The target is large ribosomal subunit protein uL22c: MADPILYSQALAHGRRIKGSVSKVRRVLDQIRGRSYREALIMLEFMPYRSTAPITKVLRSAVANAEHNLGLDPSTLIINRATADMGSSMKRYRPRAQGRAFAIKKQTCHISIGVVTQT

The starting minibinder is: DEAEELLYKHVDLKLDYWDAKQEVKDIIEEIEEAEEEGEDEEYIEELYAELNEAMEEKEEAREEYKEFLKSGEFRALKKYMKEVYKKAKNQ

Modelled complex:
Amino acid sequence: MADPILYSQALAHGRRIKGSVSKVRRVLDQIRGRSYREALIMLEFMPYRSTAPITKVLRSAVANAEHNLGLDPSTLIINRATADMGSSMKRYRPRAQGRAFAIKKQTCHISIGVVTQT
Amino acid sequence: DEAEELLYKHVDLKLDYWDAKQEVKDIIEEIEEAEEEGEDEEYIEELYAELNEAMEEKEEAREEYKEFLKSGEFRALKKYMKEVYKKAKNQ
Repeated sequence: MADPILYSQALAHGRRIKGSVSKVRRVLDQIRGRSYREALIMLEFMPYRSTAPITKVLRSAVANAEHNLGLDPSTLIINRATADMGSSMKRYRPRAQGRAFAIKKQTCHISIGVVTQT
Repeated sequence: DEAEELLYKHVDLKLDYWDAKQEVKDIIEEIEEAEEEGEDEEYIEELYAELNEAMEEKEEAREEYKEFLKSGEFRALKKYMKEVYKKAKNQ
């Protein structure tokens, strides 16, 4: 089923977000479905460290909508707000005489989408 | 309108300070990695110079943000934000 909202959506992603995926998801759940203005205000009063990177991703999505689609930020509604546990990033020490050591680094990937309210 | 512009200014200043803090943290991590890898001392000295600049930028962003937080404009914005938050939370 093709959804016209997905056609006019502006997206932004955030990588390497610190904080647990469950806490990040709690923040995202509270802003999903809200206007841009209301979401910014909700984020101000939330007691989570992840609010700053989430706000940056939200601003990027709105900037994308403004720049690429010509949409007015005052008309935007958050229609997508998801967080997933990212793949582990491995870091190897490239030494000829030494063994490679994998340093496992957990990442959290955030996706925020906005659409205009008709 | 005026409230929307103040909200955006508040968010801009807050995130500028947050970004400056993250830059300092990122440079510290890069210095730690360079020391572990035994990188050139000249390269490490350049990283310390970058760290000093980033710390100055962080303090400047912090002061600008704190000055805005003391303003009457922020006081009015904070009251408006509290009203919107309470209404949104009760939905």

The binder's first and third helices meet a helical face of the target, where Leu40, Ile41, Met42 and Phe45 lie among charged residues such as Arg37, Glu44, Lys56 and Arg59. Every structure and binding effect here is computed, not measured. Each design mutates the incumbent, the best binder so far.

Problem. Do L15A, K25Q, E33D and E37L together make a weaker predicted binder?

Solution. Yes, a weaker one is predicted. In the first helix, binder Leu15 lies against target Ala52, Thr55, Lys56 and Arg59, whereas alanine only grazes Arg59. Binder Asp33 also loses glutamate's salt bridge to target Arg91. Either loss could contribute.

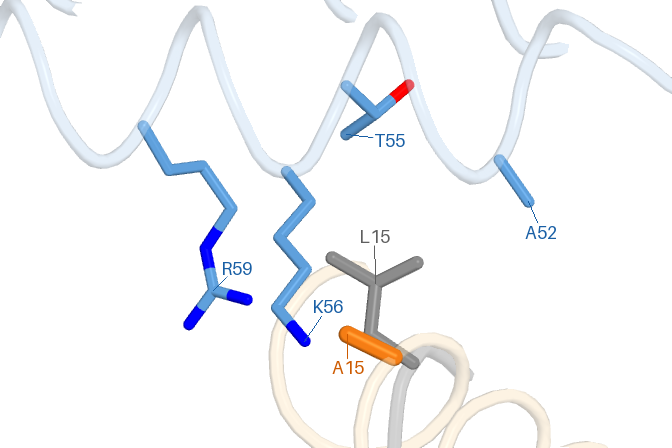
L15A beside target Ala52, Thr55, Lys56 and Arg59, with the old side chain gray, the new one orange and the target blue. Here and below, any dashes link polar atoms that lie close in one sampled model; the text follows the consensus of the predictions, so the two can differ.

Problem. Where does D40S stand against the incumbent in predicted binding?

Solution. About level, so it is not kept. Neither aspartate nor serine in this binder loop holds a contact with the target.

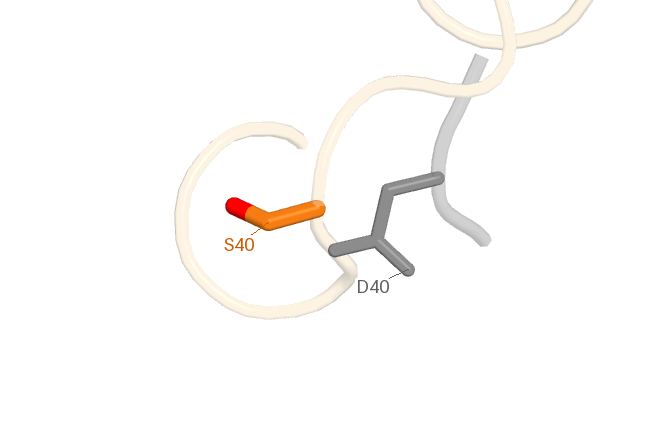
D40S, with no target residue close enough to draw.

Problem. Is A88I predicted to give the target a stronger partner?

Solution. Yes, and it becomes the incumbent. In the third helix, binder Ala88 touches target Met42 and makes a backbone hydrogen bond with target Arg34. Isoleucine gives up that bond but rests on both Met42 and Glu38. The extra nonpolar surface probably outweighs the loss.

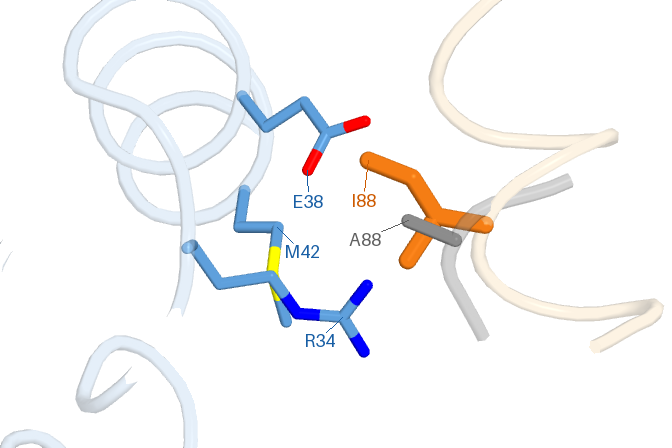
A88I with target Arg34, Glu38 and Met42.

Problem. What is the computed verdict on D12T, K14R, V84T and Y85G?

Solution. Unfavorable: much weaker predicted binding, with no reliable placement on the target. In the incumbent, Asp12 and Lys14 pair with target Arg59 and Glu44, while Val84 and Tyr85 cover target Ile41, Met42 and Phe45. Removing a ring and putting flexible glycine in a helix is plausibly costly, but no mutation is isolated.

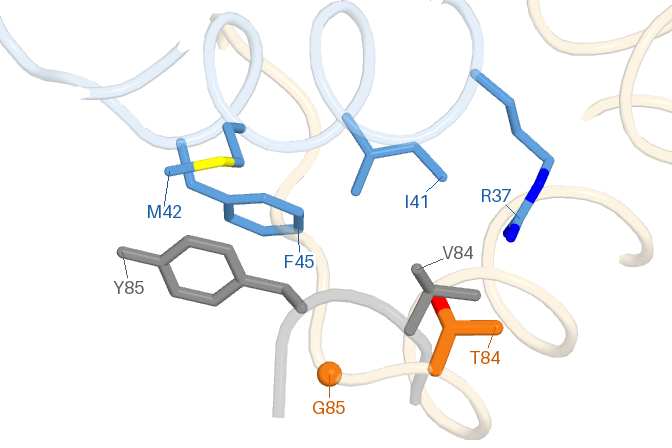
Y85G and V84T laid onto the earlier pose, with target Arg37, Ile41, Met42 and Phe45.

Problem. What is the expected binding outcome of L15K?

Solution. Probably greatly diminished binding. Of leucine's four target neighbors, lysine packs only against Lys56, and it brings a positive charge near Arg59. Lost packing and repulsion likely combine.

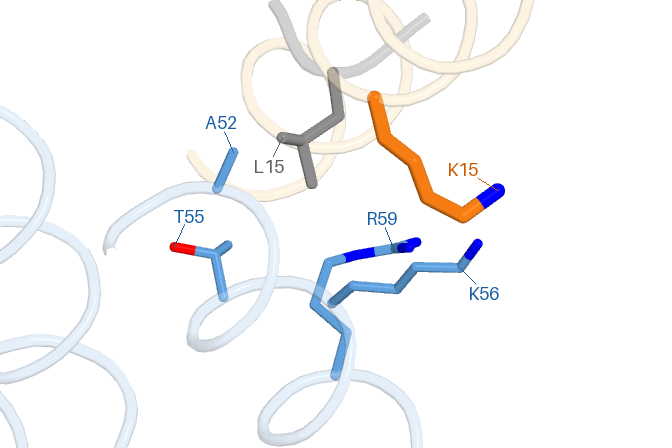
L15K with target Ala52, Thr55, Lys56 and Arg59.

Problem. Do L7I, D12F, Y80F and Q91S weaken predicted binding?

Solution. Yes, the prediction is weaker. Binder Ile7 keeps target Leu40 and Ile41 but loses Arg37. The two phenylalanines still touch target arginines, but Phe12 forfeits a salt bridge to Arg59 and Phe80 a hydrogen bond to Arg37. Packing may be a poor exchange for those bonds, though the blame cannot be divided.

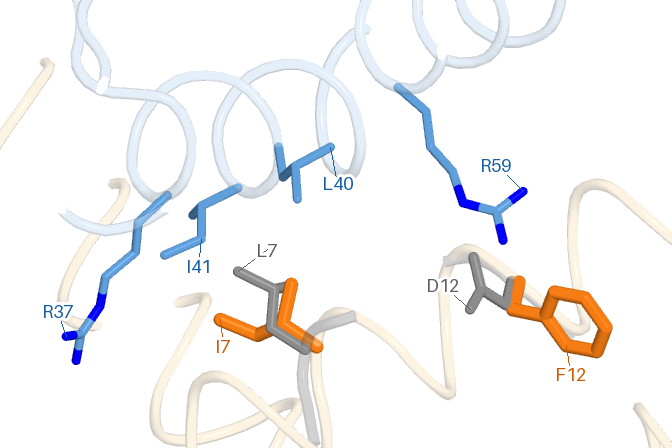
L7I and D12F with target Arg37, Leu40, Ile41 and Arg59.

Problem. Where do H10Y, E33D, E36V and E37L place the binder in predicted affinity?

Solution. Ahead, and all four are carried forward. Three glutamates late in the first helix, without steady contacts in the incumbent, give way to residues that grip a target strand and loop. Binder Asp33 forms a salt bridge with Arg91 and hydrogen-bonds to the Tyr92 backbone. Binder Val36 nestles against Tyr92, Arg93, Pro94 and Ala100, and binder Leu37 against Tyr92. Binder Tyr10 keeps histidine's contacts with target Glu44. The added patch probably explains the gain.

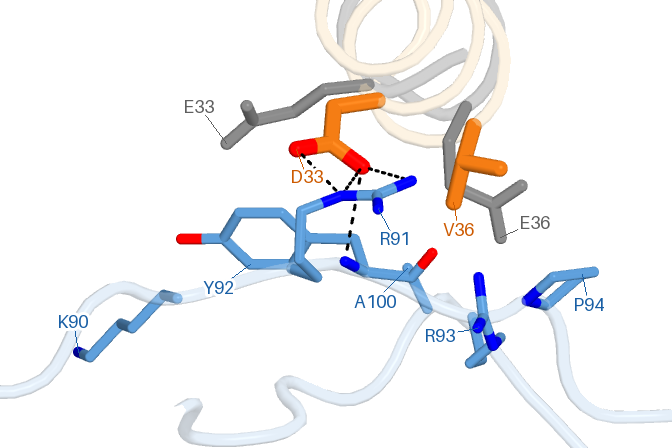
E36V and E33D, with the old binder laid onto the new pose, beside target Lys90 through Pro94 and Ala100.

Problem. Are E29S, Y85L, I88D and K89M expected to make a stronger partner?

Solution. No, a far weaker one is expected. Binder Ser29 loses salt bridges to target Lys18 and Arg91, and binder Asp88 replaces packing with a like charge beside target Glu38. Both are plausible causes. Binder Leu85 still covers target Met42 and Phe45.

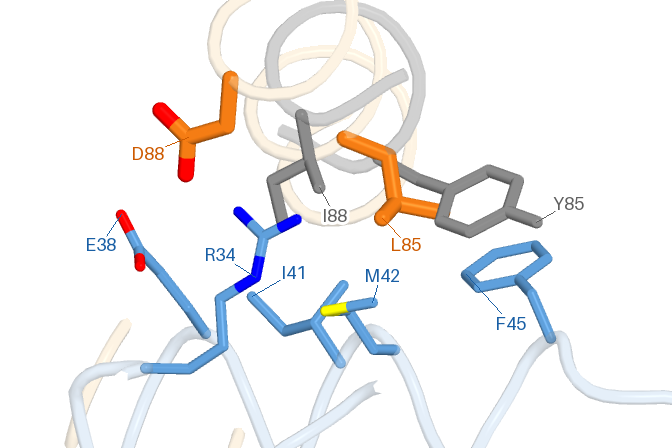
Y85L and I88D with target Arg34, Glu38, Ile41, Met42 and Phe45.

Problem. What is the predicted binding verdict on D26E?

Solution. Indifferent: no real change, so the incumbent stays. The longer side chain loses the salt bridge from the first helix to target Lys18, suggesting that this pair contributes little.

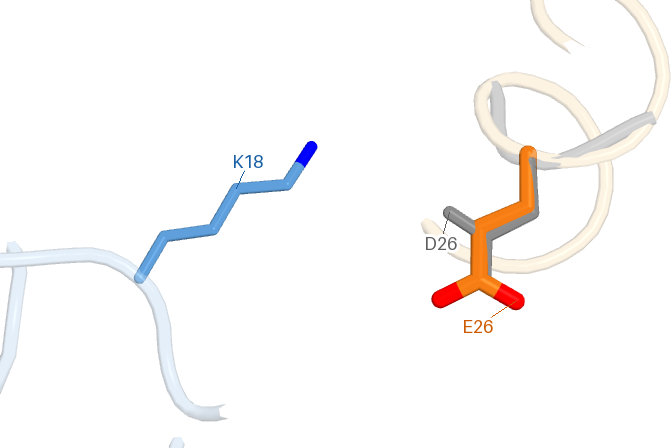
D26E with target Lys18.

Problem. What binding outcome is expected of A3M?

Solution. Probably unchanged binding, and it is set aside. Near the start of the first helix, neither alanine nor the larger methionine engages the target.

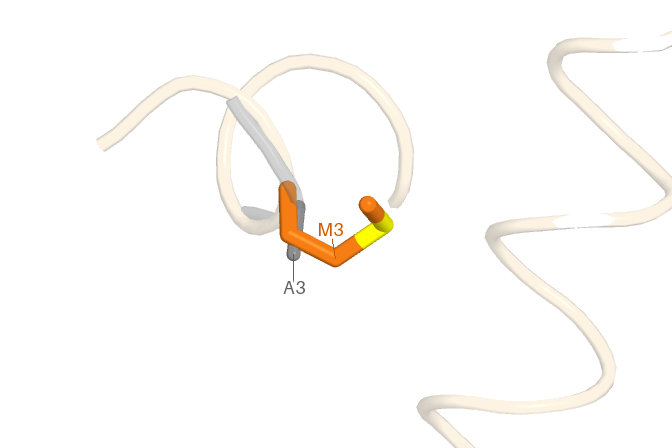
A3M, with no target residue within drawing range.

Problem. Is the design with L7E, Y8R, I88R and K89E predicted to bind more weakly?

Solution. Yes, far more weakly, and its position on the target is uncertain. Binder Leu7 and Tyr8 had covered target Tyr36, Arg37, Leu40 and Ile41, and binder Ile88 had covered Glu38 and Met42. Charging all three probably spoils their nonpolar fit.

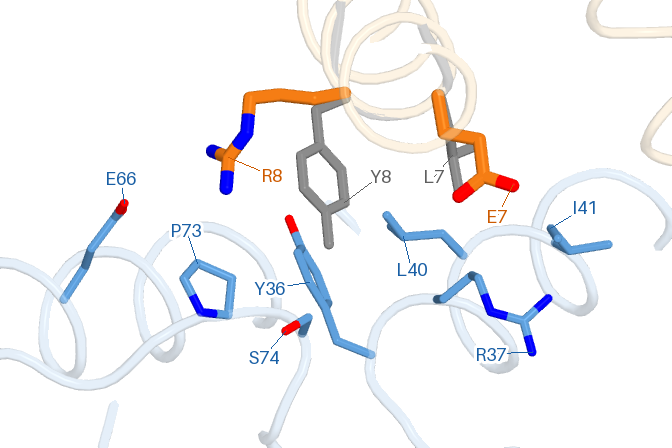
Y8R and L7E laid onto the earlier pose, with target Tyr36, Arg37, Leu40 and Ile41 among the residues drawn.

Problem. How does Y80D compare with the incumbent in modelled binding?

Solution. Level, so tyrosine stays. Its hydrogen bond from the third helix to target Arg37 becomes a salt bridge. However, binder Glu4 loses its own bridge to that arginine, and binder Leu7 slips off target Ile41. The changes may cancel.

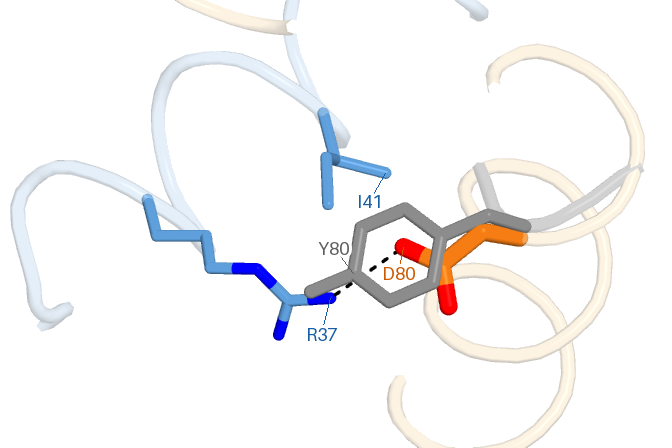
Y80D with target Arg37 and Ile41.

Problem. Does E46R offer the target a stronger predicted partner?

Solution. No, an equivalent one, which is not kept. This charge reversal sits on the binder's second helix, clear of the interface.

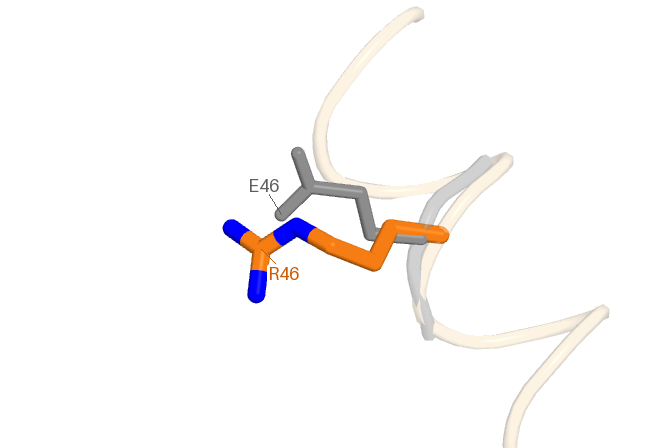
E46R, with no target residue near enough to show.

Problem. What is the modelled verdict on D19I?

Solution. Indifferent: predicted binding holds, and the incumbent remains. In the first helix, isoleucine loses aspartate's salt bridge to target Lys56 but still leans on that side chain. The charge pair appears dispensable.

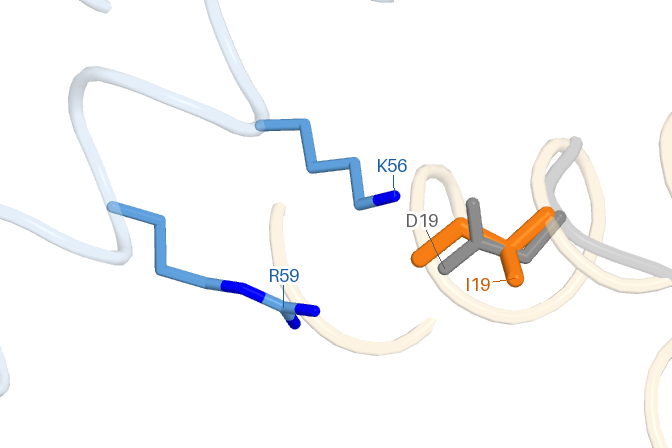
D19I with target Lys56 and Arg59.

Problem. What is expected of binding with Y8G, V36A, I88V and Q91N?

Solution. Probably diminished binding. Binder Gly8 abandons target Tyr36 and Leu40, and binder Ala36 no longer reaches target Ala100. Binder Val88 retains isoleucine's partners. Thinner packing is a likely cause, although the mutations are not separated.

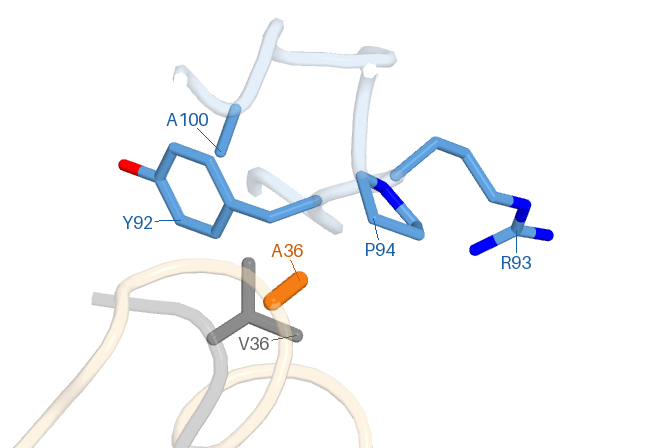
V36A with target Tyr92, Arg93, Pro94 and Ala100.

Problem. Do Y10H, D33E, V36E and I88A lower predicted affinity?

Solution. Yes, greatly. All four restore starting residues. Binder Glu33 and Glu36 let go of the target's strand and loop, and binder Ala88 loses target Glu38 while regaining its bond to Arg34. Binder His10 keeps target Glu44, so the losses at the other positions are the likelier explanation.

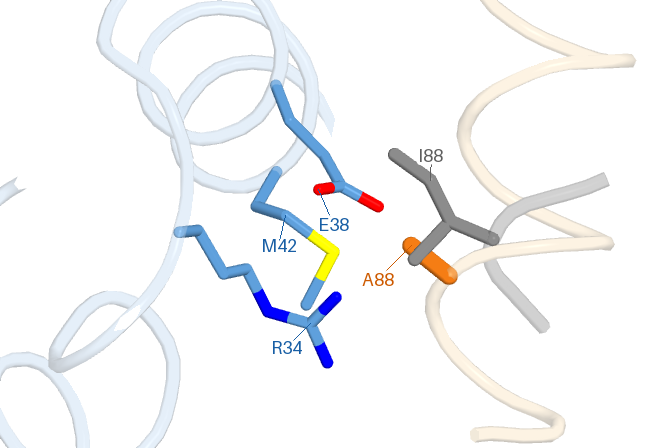
I88A with target Arg34, Glu38 and Met42.

The best design carries H10Y, E33D, E36V, E37L and A88I, and is predicted to bind far better than the start, with a confidently modelled interface: DEAEELLYKYVDLKLDYWDAKQEVKDIIEEIEDAEVLGEDEEYIEELYAELNEAMEEKEEAREEYKEFLKSGEFRALKKYMKEVYKKIKNQ

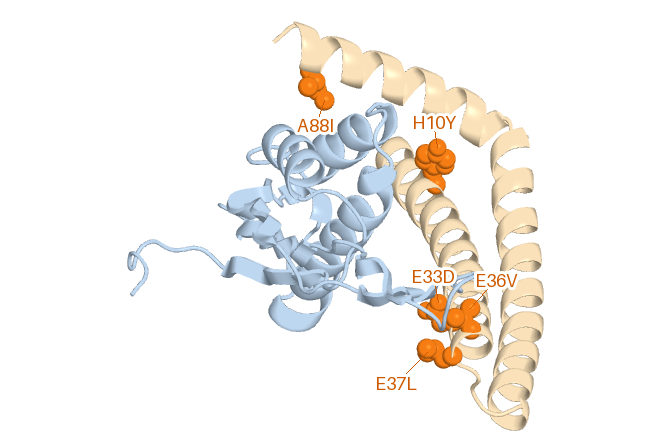
The final complex, with the target pale blue, the binder pale orange and side chains that differ from the start as orange spheres.

The predictions favor nonpolar coverage of the target's helical face. Single mutations give the clearest support to binder Leu15, against target Ala52, Thr55, Lys56 and Arg59, and binder Ile88, against target Glu38 and Met42. Grouped mutations suggest keeping nonpolar or aromatic side chains at binder positions 7, 8, 84 and 85, over target Leu40 through Phe45.

They also favor a second foothold around target Arg91 and Tyr92, with a short acid at binder position 33 and nonpolar residues at 36 and 37, though these are only gained together. The salt bridges from binder positions 19 and 26 seem individually expendable. Above all, the predictions argue against shrinking the packed side chains or replacing them with charges, especially a positive one near target Arg59 or a negative one near target Glu38.